Designing a minibinder against zinc finger protein 64 homolog

The target is zinc finger protein 64 homolog, isoforms 1 and 2, from Cacopsylla melanoneura, and the sequence used may be one domain of it. The site is mostly loop, running from a short piece of helix through a stretch containing proline, tyrosine and asparagine. The binder is a helical protein of 81 residues.

Target sequence: MLYTIHVSEYQTCKHCQSHIYQPDIIEHCKTCPYMNRPNAVDYKFVCFNCSYHCHVSQDMKRHIRTHTGEKPYKCEYCSYRSARSSNLKQHVTIRHEKSININ

Starting binder sequence: SNERVIEILETLAEFTGIVRRAAKRPGLSQEQKDFLARNAQNLMRFLTSLERELKRKGYPEIFIRIVRELKRIVEEILRLL

Structure prediction before any mutation:
């Protein structure tokens, strides 16, 4: 129990291999010199664990949740969580009667 | 607009500084040098295109001088690697 928090609070950057304390992840996505940034403006933030990039920190913060949480997709109507957005969408449709309307 | 160009220049200057500081670190592996060189080459390409666009659109000379200074720094980075 005591050491579970320490393990879950660090992420490894696949680009520089550093172990990054999770609250520092967004700053690392901005500052890692070993991330490929073909266009530094559009690649202001590069994901530590995949090819995702963006220029707004809030977009990177949202994206990072796919790597740092076991079930980052939370239902807004109950306590259900999922590791995949498609599973959450299906759950909402089945349990909360959301119509399948793609406008 | 001048505000958008200022944001772009600030972003480029910040990243140029990050790559420069990394390139000056001792003990870089060849793989690390190759990554830094790739980023420096991408910076040079972007800065060159930006300089041309700023001149074409008649932006203030101060912006063009900033781009040229960043290009000189990127040239220094490439010489280190």
């Amino acid at each position: 129990m005591l050491y579970t928090i320490h393990v879950s609070e660090y992420q490894t950057c696949k680009h520089c291999q550093s172990h990054i304390y999770q609250p520092d992840i967004i700053e690392h996505c901005k500052t890692c010199p070993y991330m490929n940034r073909p266009n530094a403006v559009d690649y202001k933030f590069v994901c530590f664990n995949c090819s995702y990039h963006c220029h707004v920190s809030q977009d990177m913060k949202r994206h990072i949740r796919t790597h740092t949480g076991e079930k980052p997709y939370k239902c807004e109507y109950c306590s259900y969580r999922s590791a995949r957005s498609s599973n959450l969408k299906q759950h909402v449709t089945i349990r909360h009667e959301k119509s399948i309307n793609i406008n | 607009s001048n505000e958008r160009v200022i944001e772009i220049l600030e972003t480029l200057a910040e990243f140029t500084g990050i790559v420069r500081r990394a390139a000056k670190r001792p003990g870089l592996s060849q793989e690390q040098k190759d990554f830094l060189a790739r980023n420096a080459q991408n910076l040079m390409r972007f800065l060159t295109s930006l300089e041309r666009e700023l001149k074409r659109k008649g932006y203030p000379e101060i912006f063009i001088r900033i781009v040229r200074e960043l290009k000189r720094i990127v040239e220094e980075i490439l010489r280190l690697l």

The binder's first two helices face target residues K30 to V41, with H15, K44 and H55 nearby. All structures and binding outcomes here come from computation, and none has been measured. Each mutant is compared with the parent sequence, meaning the best design so far, and mutations always refer to the binder.

We begin with L28V+F35W+L36A. Binder L28 and F35 only graze target Y34, while L36 rests against target P33 and Y34. The combination is predicted to destabilize the complex. The mutant has no reliable bound arrangement, so its contacts cannot be read. Shortening L36 may remove useful packing, but the mutations cannot be judged separately here.

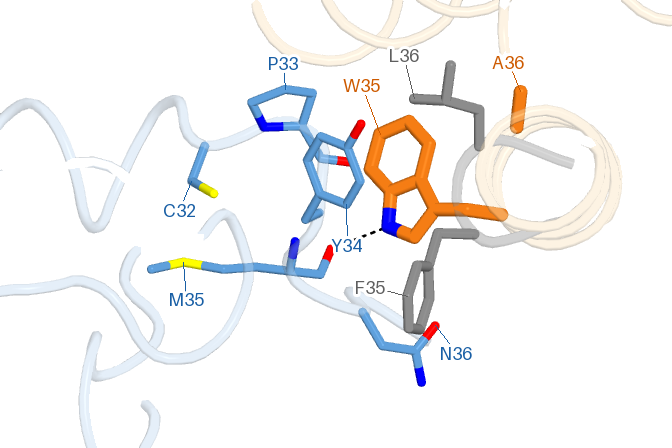
F35W and L36A beside target C32 to N36, with old side chains in gray, new ones in orange and target residues in blue. The close-ups each come from a single predicted structure, whose polar contacts are dashed; only those that persist from model to model count as bonds in the text.

N42R replaces a second-helix asparagine that lies against target P38. Predicted binding is reduced, and the model cannot place the binder with confidence. Arginine may be too long for this spot, and it would bring positive charge near target R37.

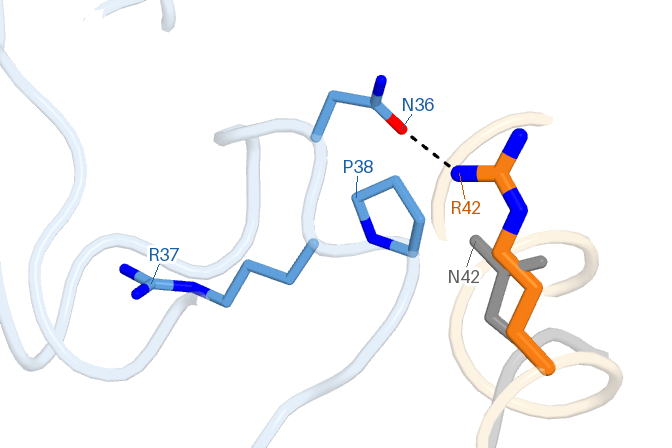
N42R with target N36, R37 and P38.

L36F exchanges the leucine touching target P33 and Y34 for an aromatic residue. This is predicted to weaken binding, and no dependable pose emerges. Both side chains are hydrophobic, so the likely issue is shape: a rigid ring may not fit where a branched leucine does.

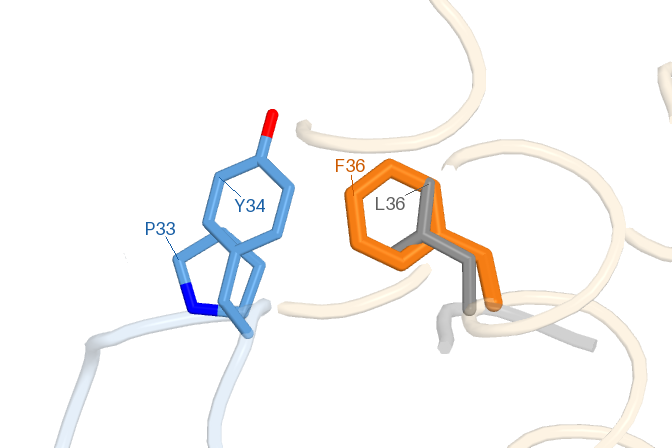
L36F beside target P33 and Y34.

N39M alters the binder asparagine that hydrogen bonds to the backbone of target P33, M35 and R37. The mutation is predicted to destabilize the complex, whose geometry becomes uncertain. An asparagine amide both donates and accepts hydrogen bonds, which suits the exposed backbone of a loop. Methionine probably covers those groups without satisfying them.

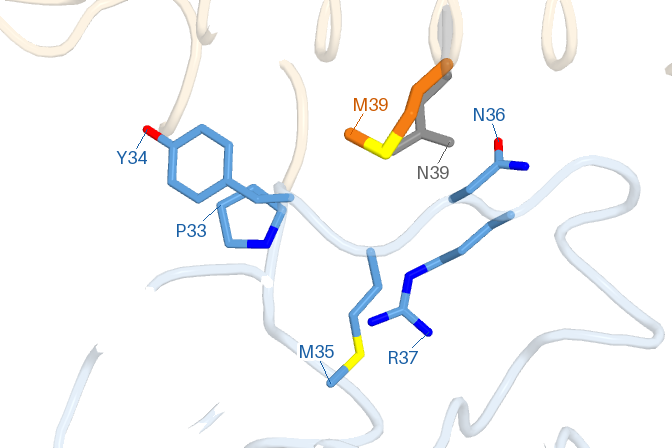
N39M overlaid on the parent's pose, with target P33 to R37.

R4Y changes a first-helix residue that just brushes target V41. Predicted binding is essentially unchanged, and the parent sequence stays. The tyrosine makes no lasting contact with the target, suggesting that this position lies outside the useful interface.

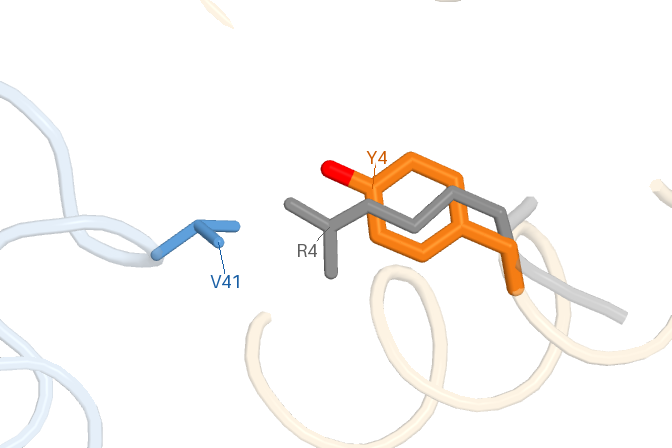
R4Y near target V41.

F35K puts lysine in place of the phenylalanine that grazes target Y34. It is predicted to strengthen binding greatly, and the mutant becomes the parent sequence. K35 lies against target Y34 and hydrogen bonds to the backbone of target H15. Elsewhere, binder F15 gains contact with target P33, and binder N42 now hydrogen bonds to target N36 and the backbone of R37. Lysine probably works because its hydrocarbon stem can cover a ring while its amino group reaches a backbone carbonyl, helping the wider interface settle.

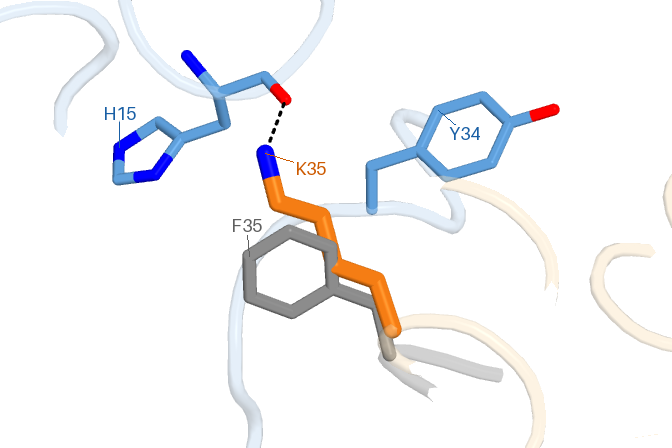
F35K with target H15 and Y34.

T11L+F46E+E69F involves all three helices. Binder T11 touches target V41, F46 rests on target N39 and V41, and E69 has no persistent target contact. Predicted binding is improved, and all three mutations join the parent sequence. L11 spreads across target A40, V41 and K44, while E46 lies against target N39 and A40 and hydrogen bonds to the A40 backbone. Binder L12 also reaches target A40 and binder R45 bonds to the backbone of target P38, although binder I8 loses its packing on target V41. F69 stays away from the target. Broader nonpolar contact and new backbone bonds could explain the gain, but no single mutation can take the credit.

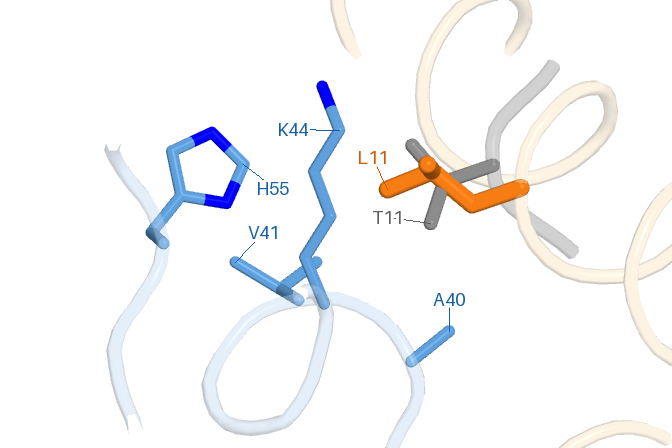
T11L with target A40, V41, K44 and H55.

L36A, this time alone, shortens the leucine lying on target P33 and Y34. It is predicted to weaken binding. Alanine scarcely reaches target P33, and binder F15 loses contact with that proline, while binder A22 picks up target Y34. Since phenylalanine also fares worse, position 36 appears to need a side chain of about leucine's size and shape.

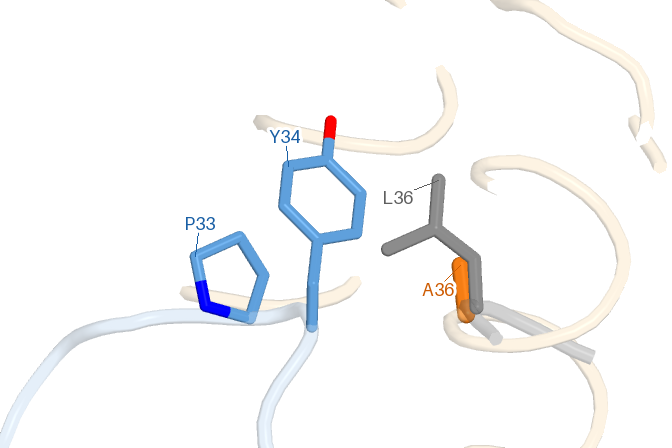
L36A beside target P33 and Y34.

In I8W+N39W+E46L, the original I8 is at the fringe of target V41, binder N39 bonds to the loop backbone, and E46 touches target N39 and bonds to the A40 backbone. Predicted binding is sharply reduced, with no trustworthy pose. Crowding by the tryptophans and loss of backbone hydrogen bonds are both plausible causes.

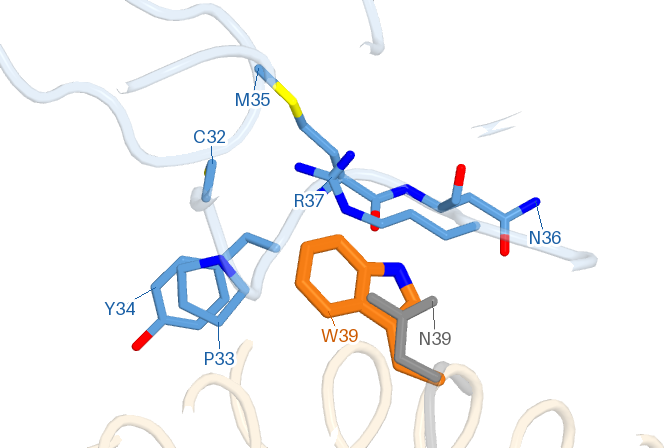
N39W overlaid on the parent's pose, with target C32 to R37.

Q32V+L36V+N39D changes one face of the second helix, where Q32 touches target Y34, L36 touches target P33 and Y34, and binder N39 bonds to the loop backbone. The set is predicted to destabilize the complex severely, leaving its arrangement unresolved. Aspartate resembles asparagine in shape but cannot donate hydrogen bonds to carbonyls. The valines are also shorter and less favorable in a helix, so the blame may be shared.

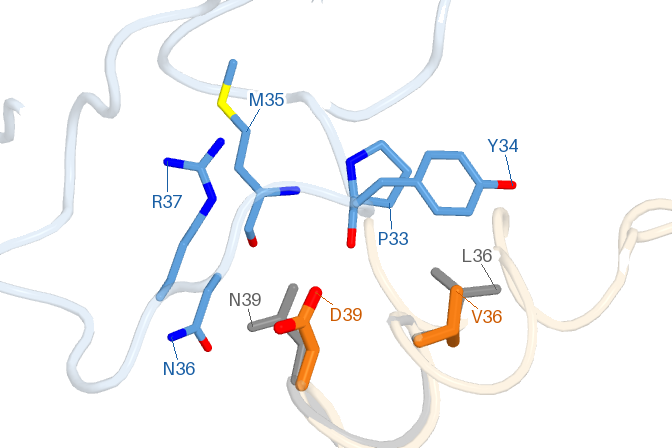
N39D and L36V overlaid on the parent's pose, with target P33 to R37.

N39L gives a single substitution of the binder asparagine bonded to the backbone of target P33, M35 and R37. Predicted binding falls steeply, and the binder finds no convincing placement. Leucine is close to asparagine in size, so the missing amide is the likely cause, as with methionine.

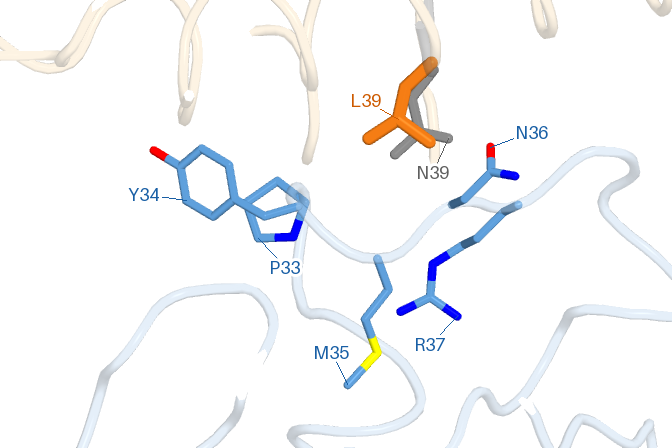
N39L overlaid on the parent's pose, with target P33 to R37.

L11H+L12K+A22Q acts on the first helix, where L11 covers target A40, V41 and K44, L12 touches target A40, and A22 touches target P33. It is predicted to weaken binding greatly. H11 and K12 make only glancing contact with target A40, while Q22 keeps target P33 and adds packing and a hydrogen bond with target Y34. The lost hydrophobic contact may outweigh that bond, though the glutamine could itself be unfavorable.

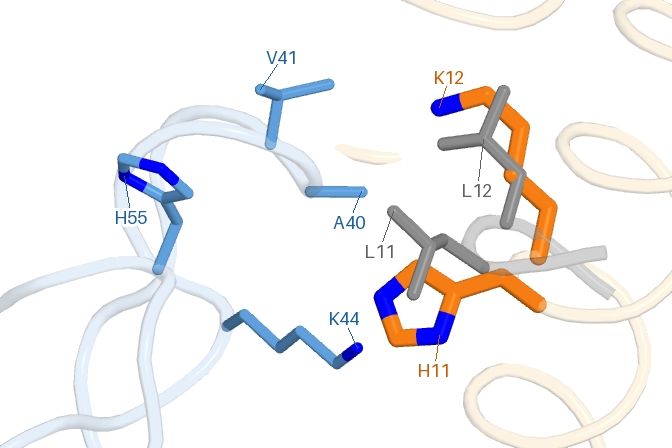
L11H and L12K with target A40, V41, K44 and H55.

L11Y+N42F+E46Y introduces aromatic rings. In the parent sequence, L11 covers target A40, V41 and K44, N42 bonds to target N36 and the R37 backbone, and E46 bonds to the target A40 backbone. A large destabilization of the complex is predicted, and no pose is credible. The rings may crowd the loop, and phenylalanine cannot make the asparagine's hydrogen bonds.

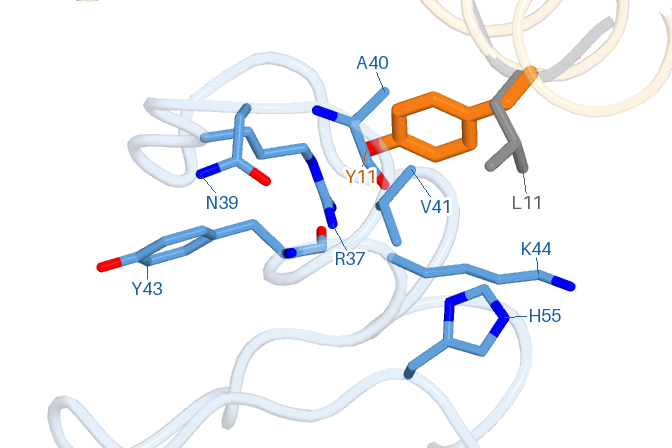
L11Y overlaid on the parent's pose, with nearby target residues including A40, V41 and K44.

A22G+N42D+E46R changes the alanine on target P33, the asparagine bonded to target N36 and R37, and the glutamate bonded to target A40. Predicted binding is much reduced, and the model does not settle on a complex. Glycine removes a methyl group and tends to loosen helices, while the other mutations alter charge and hydrogen bonding. Any of these could contribute.

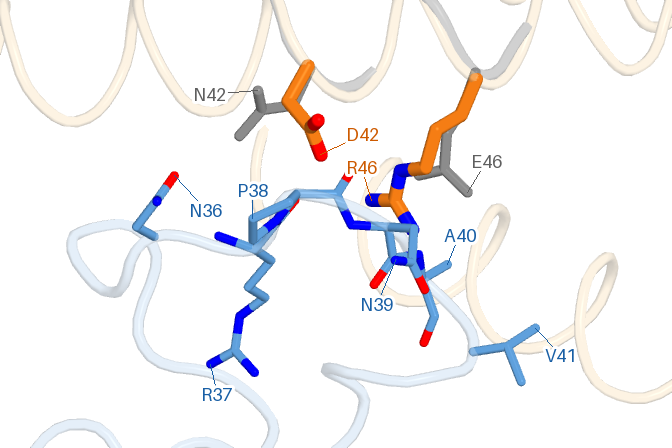
N42D and E46R overlaid on the parent's pose, with target N36 to V41.

E7V+L28Q+Q32R involves E7, which skims target H55, along with L28, which grazes target Y34, and Q32, which rests on it. Predicted binding is about the same, so the parent sequence is retained. V7 has no stable target contact, Q28 hydrogen bonds to target Y34, and R32 keeps the Y34 packing while bonding to the backbone of target C16. Such exposed bonds may gain little over bonds to water.

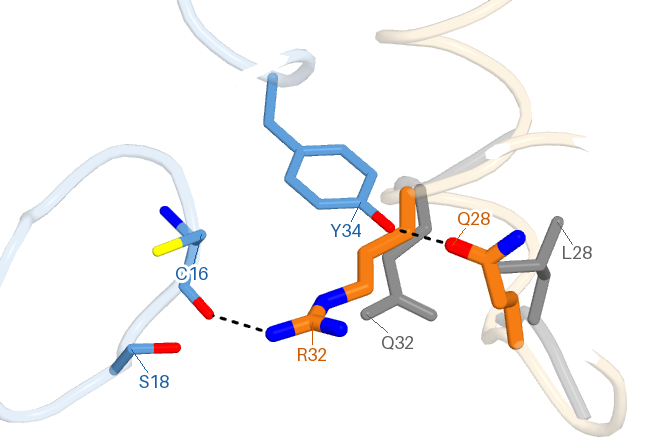
Q32R and L28Q with target C16, S18 and Y34.

N42I replaces the asparagine that bonds to target N36 and the R37 backbone and lies against target R37 and P38. It is predicted to destabilize the complex strongly. Isoleucine retains only the P38 contact. Binder R38 also loses its hydrogen bond and packing with target N36, and binder R45 its bond to the target P38 backbone. N42 thus seems to support a polar network, which fits the losses in every mutant that replaces it.

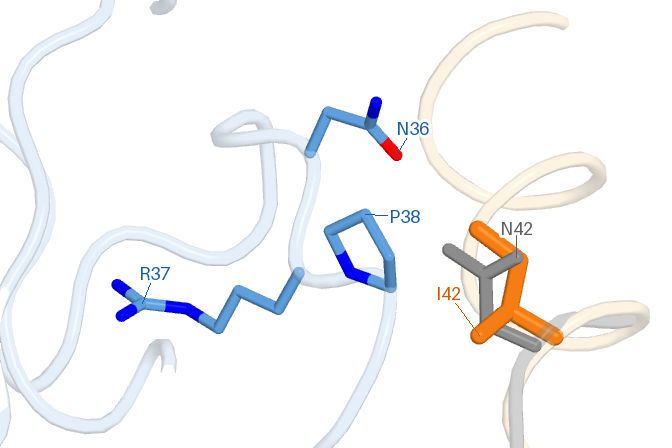
N42I with target N36, R37 and P38.

Q32V, on its own, changes the glutamine resting on target Y34. Predicted binding is reduced. Valine still touches Y34, so the contacts do not explain the loss. Its low helix propensity, compared with glutamine or arginine, is one possibility.

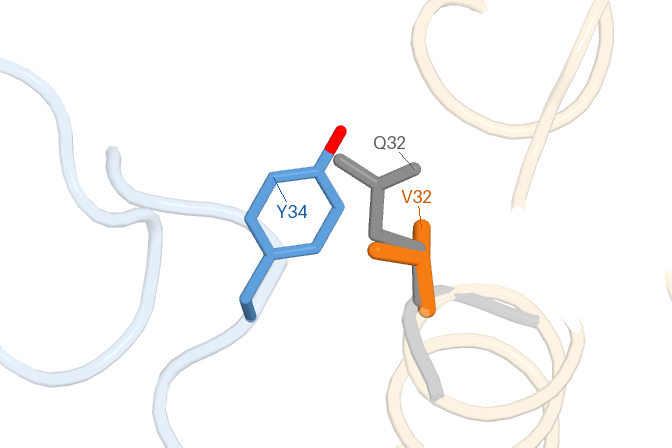
Q32V beside target Y34.

L11V+I18Y+R38L changes L11 on target A40, V41 and K44, I18 on target T31 and P33, and R38, which bonds to target N36. The mutant is predicted to neither strengthen nor weaken binding appreciably, and it is not kept. V11 preserves the leucine's partners, Y18 keeps only target T31, and L38 hardly meets target N36. Binder L12 loses target A40, and binder N42 loses target R37. These losses may be offset by new hydrogen bonds from binder E7 to target H55 and binder E46 to target N39, and by binder I8 returning to target V41.

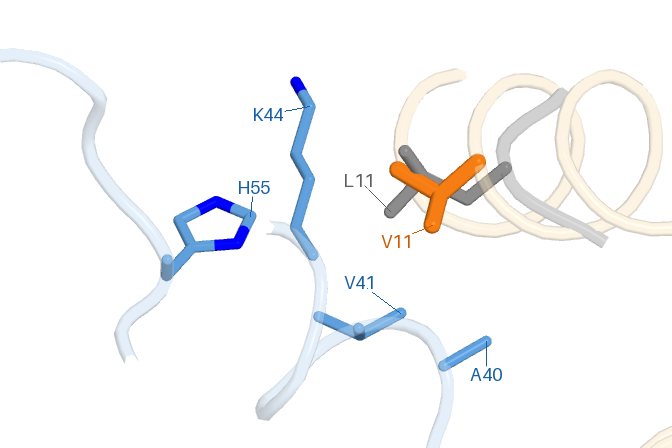
L11V with target A40, V41, K44 and H55.

The best design overall is T11L+F35K+F46E+E69F. Its predicted binding is far better than that of the start, and its interface is modelled with confidence.

Final binder sequence: SNERVIEILELLAEFTGIVRRAAKRPGLSQEQKDKLARNAQNLMRELTSLERELKRKGYPEIFIRIVRFLKRIVEEILRLL

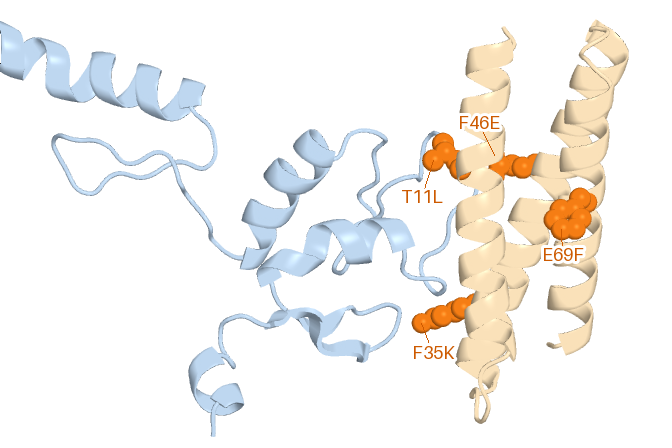
The final complex, with the target in pale blue, the binder in pale orange and side chains that differ from the start as orange spheres.

For this target, the predictions favor a binder that hydrogen bonds to exposed loop backbone and packs on either side of it. Binder positions 39 and 42 want asparagine, whose compact amide suits target P33 to R37. Position 35 favors lysine, which lies along target Y34 and reaches the H15 backbone. Binder R45 and E46 extend the backbone bonding to target P38 and A40, though their individual value is untested.

Around target P33 and Y34, the predictions favor leucine at binder position 36 and a long polar side chain at 32, with binder F15, I18 and A22 supplying further packing. Near target A40 and V41, aliphatic residues at binder positions 11 and 12 appear suitable. The changes to avoid are replacing either asparagine, especially with a hydrophobic residue, shrinking or enlarging L36, placing valine at 32, and probably making positions 11 and 12 polar together. Extra hydrogen bonds at the rim do not by themselves ensure better predicted binding.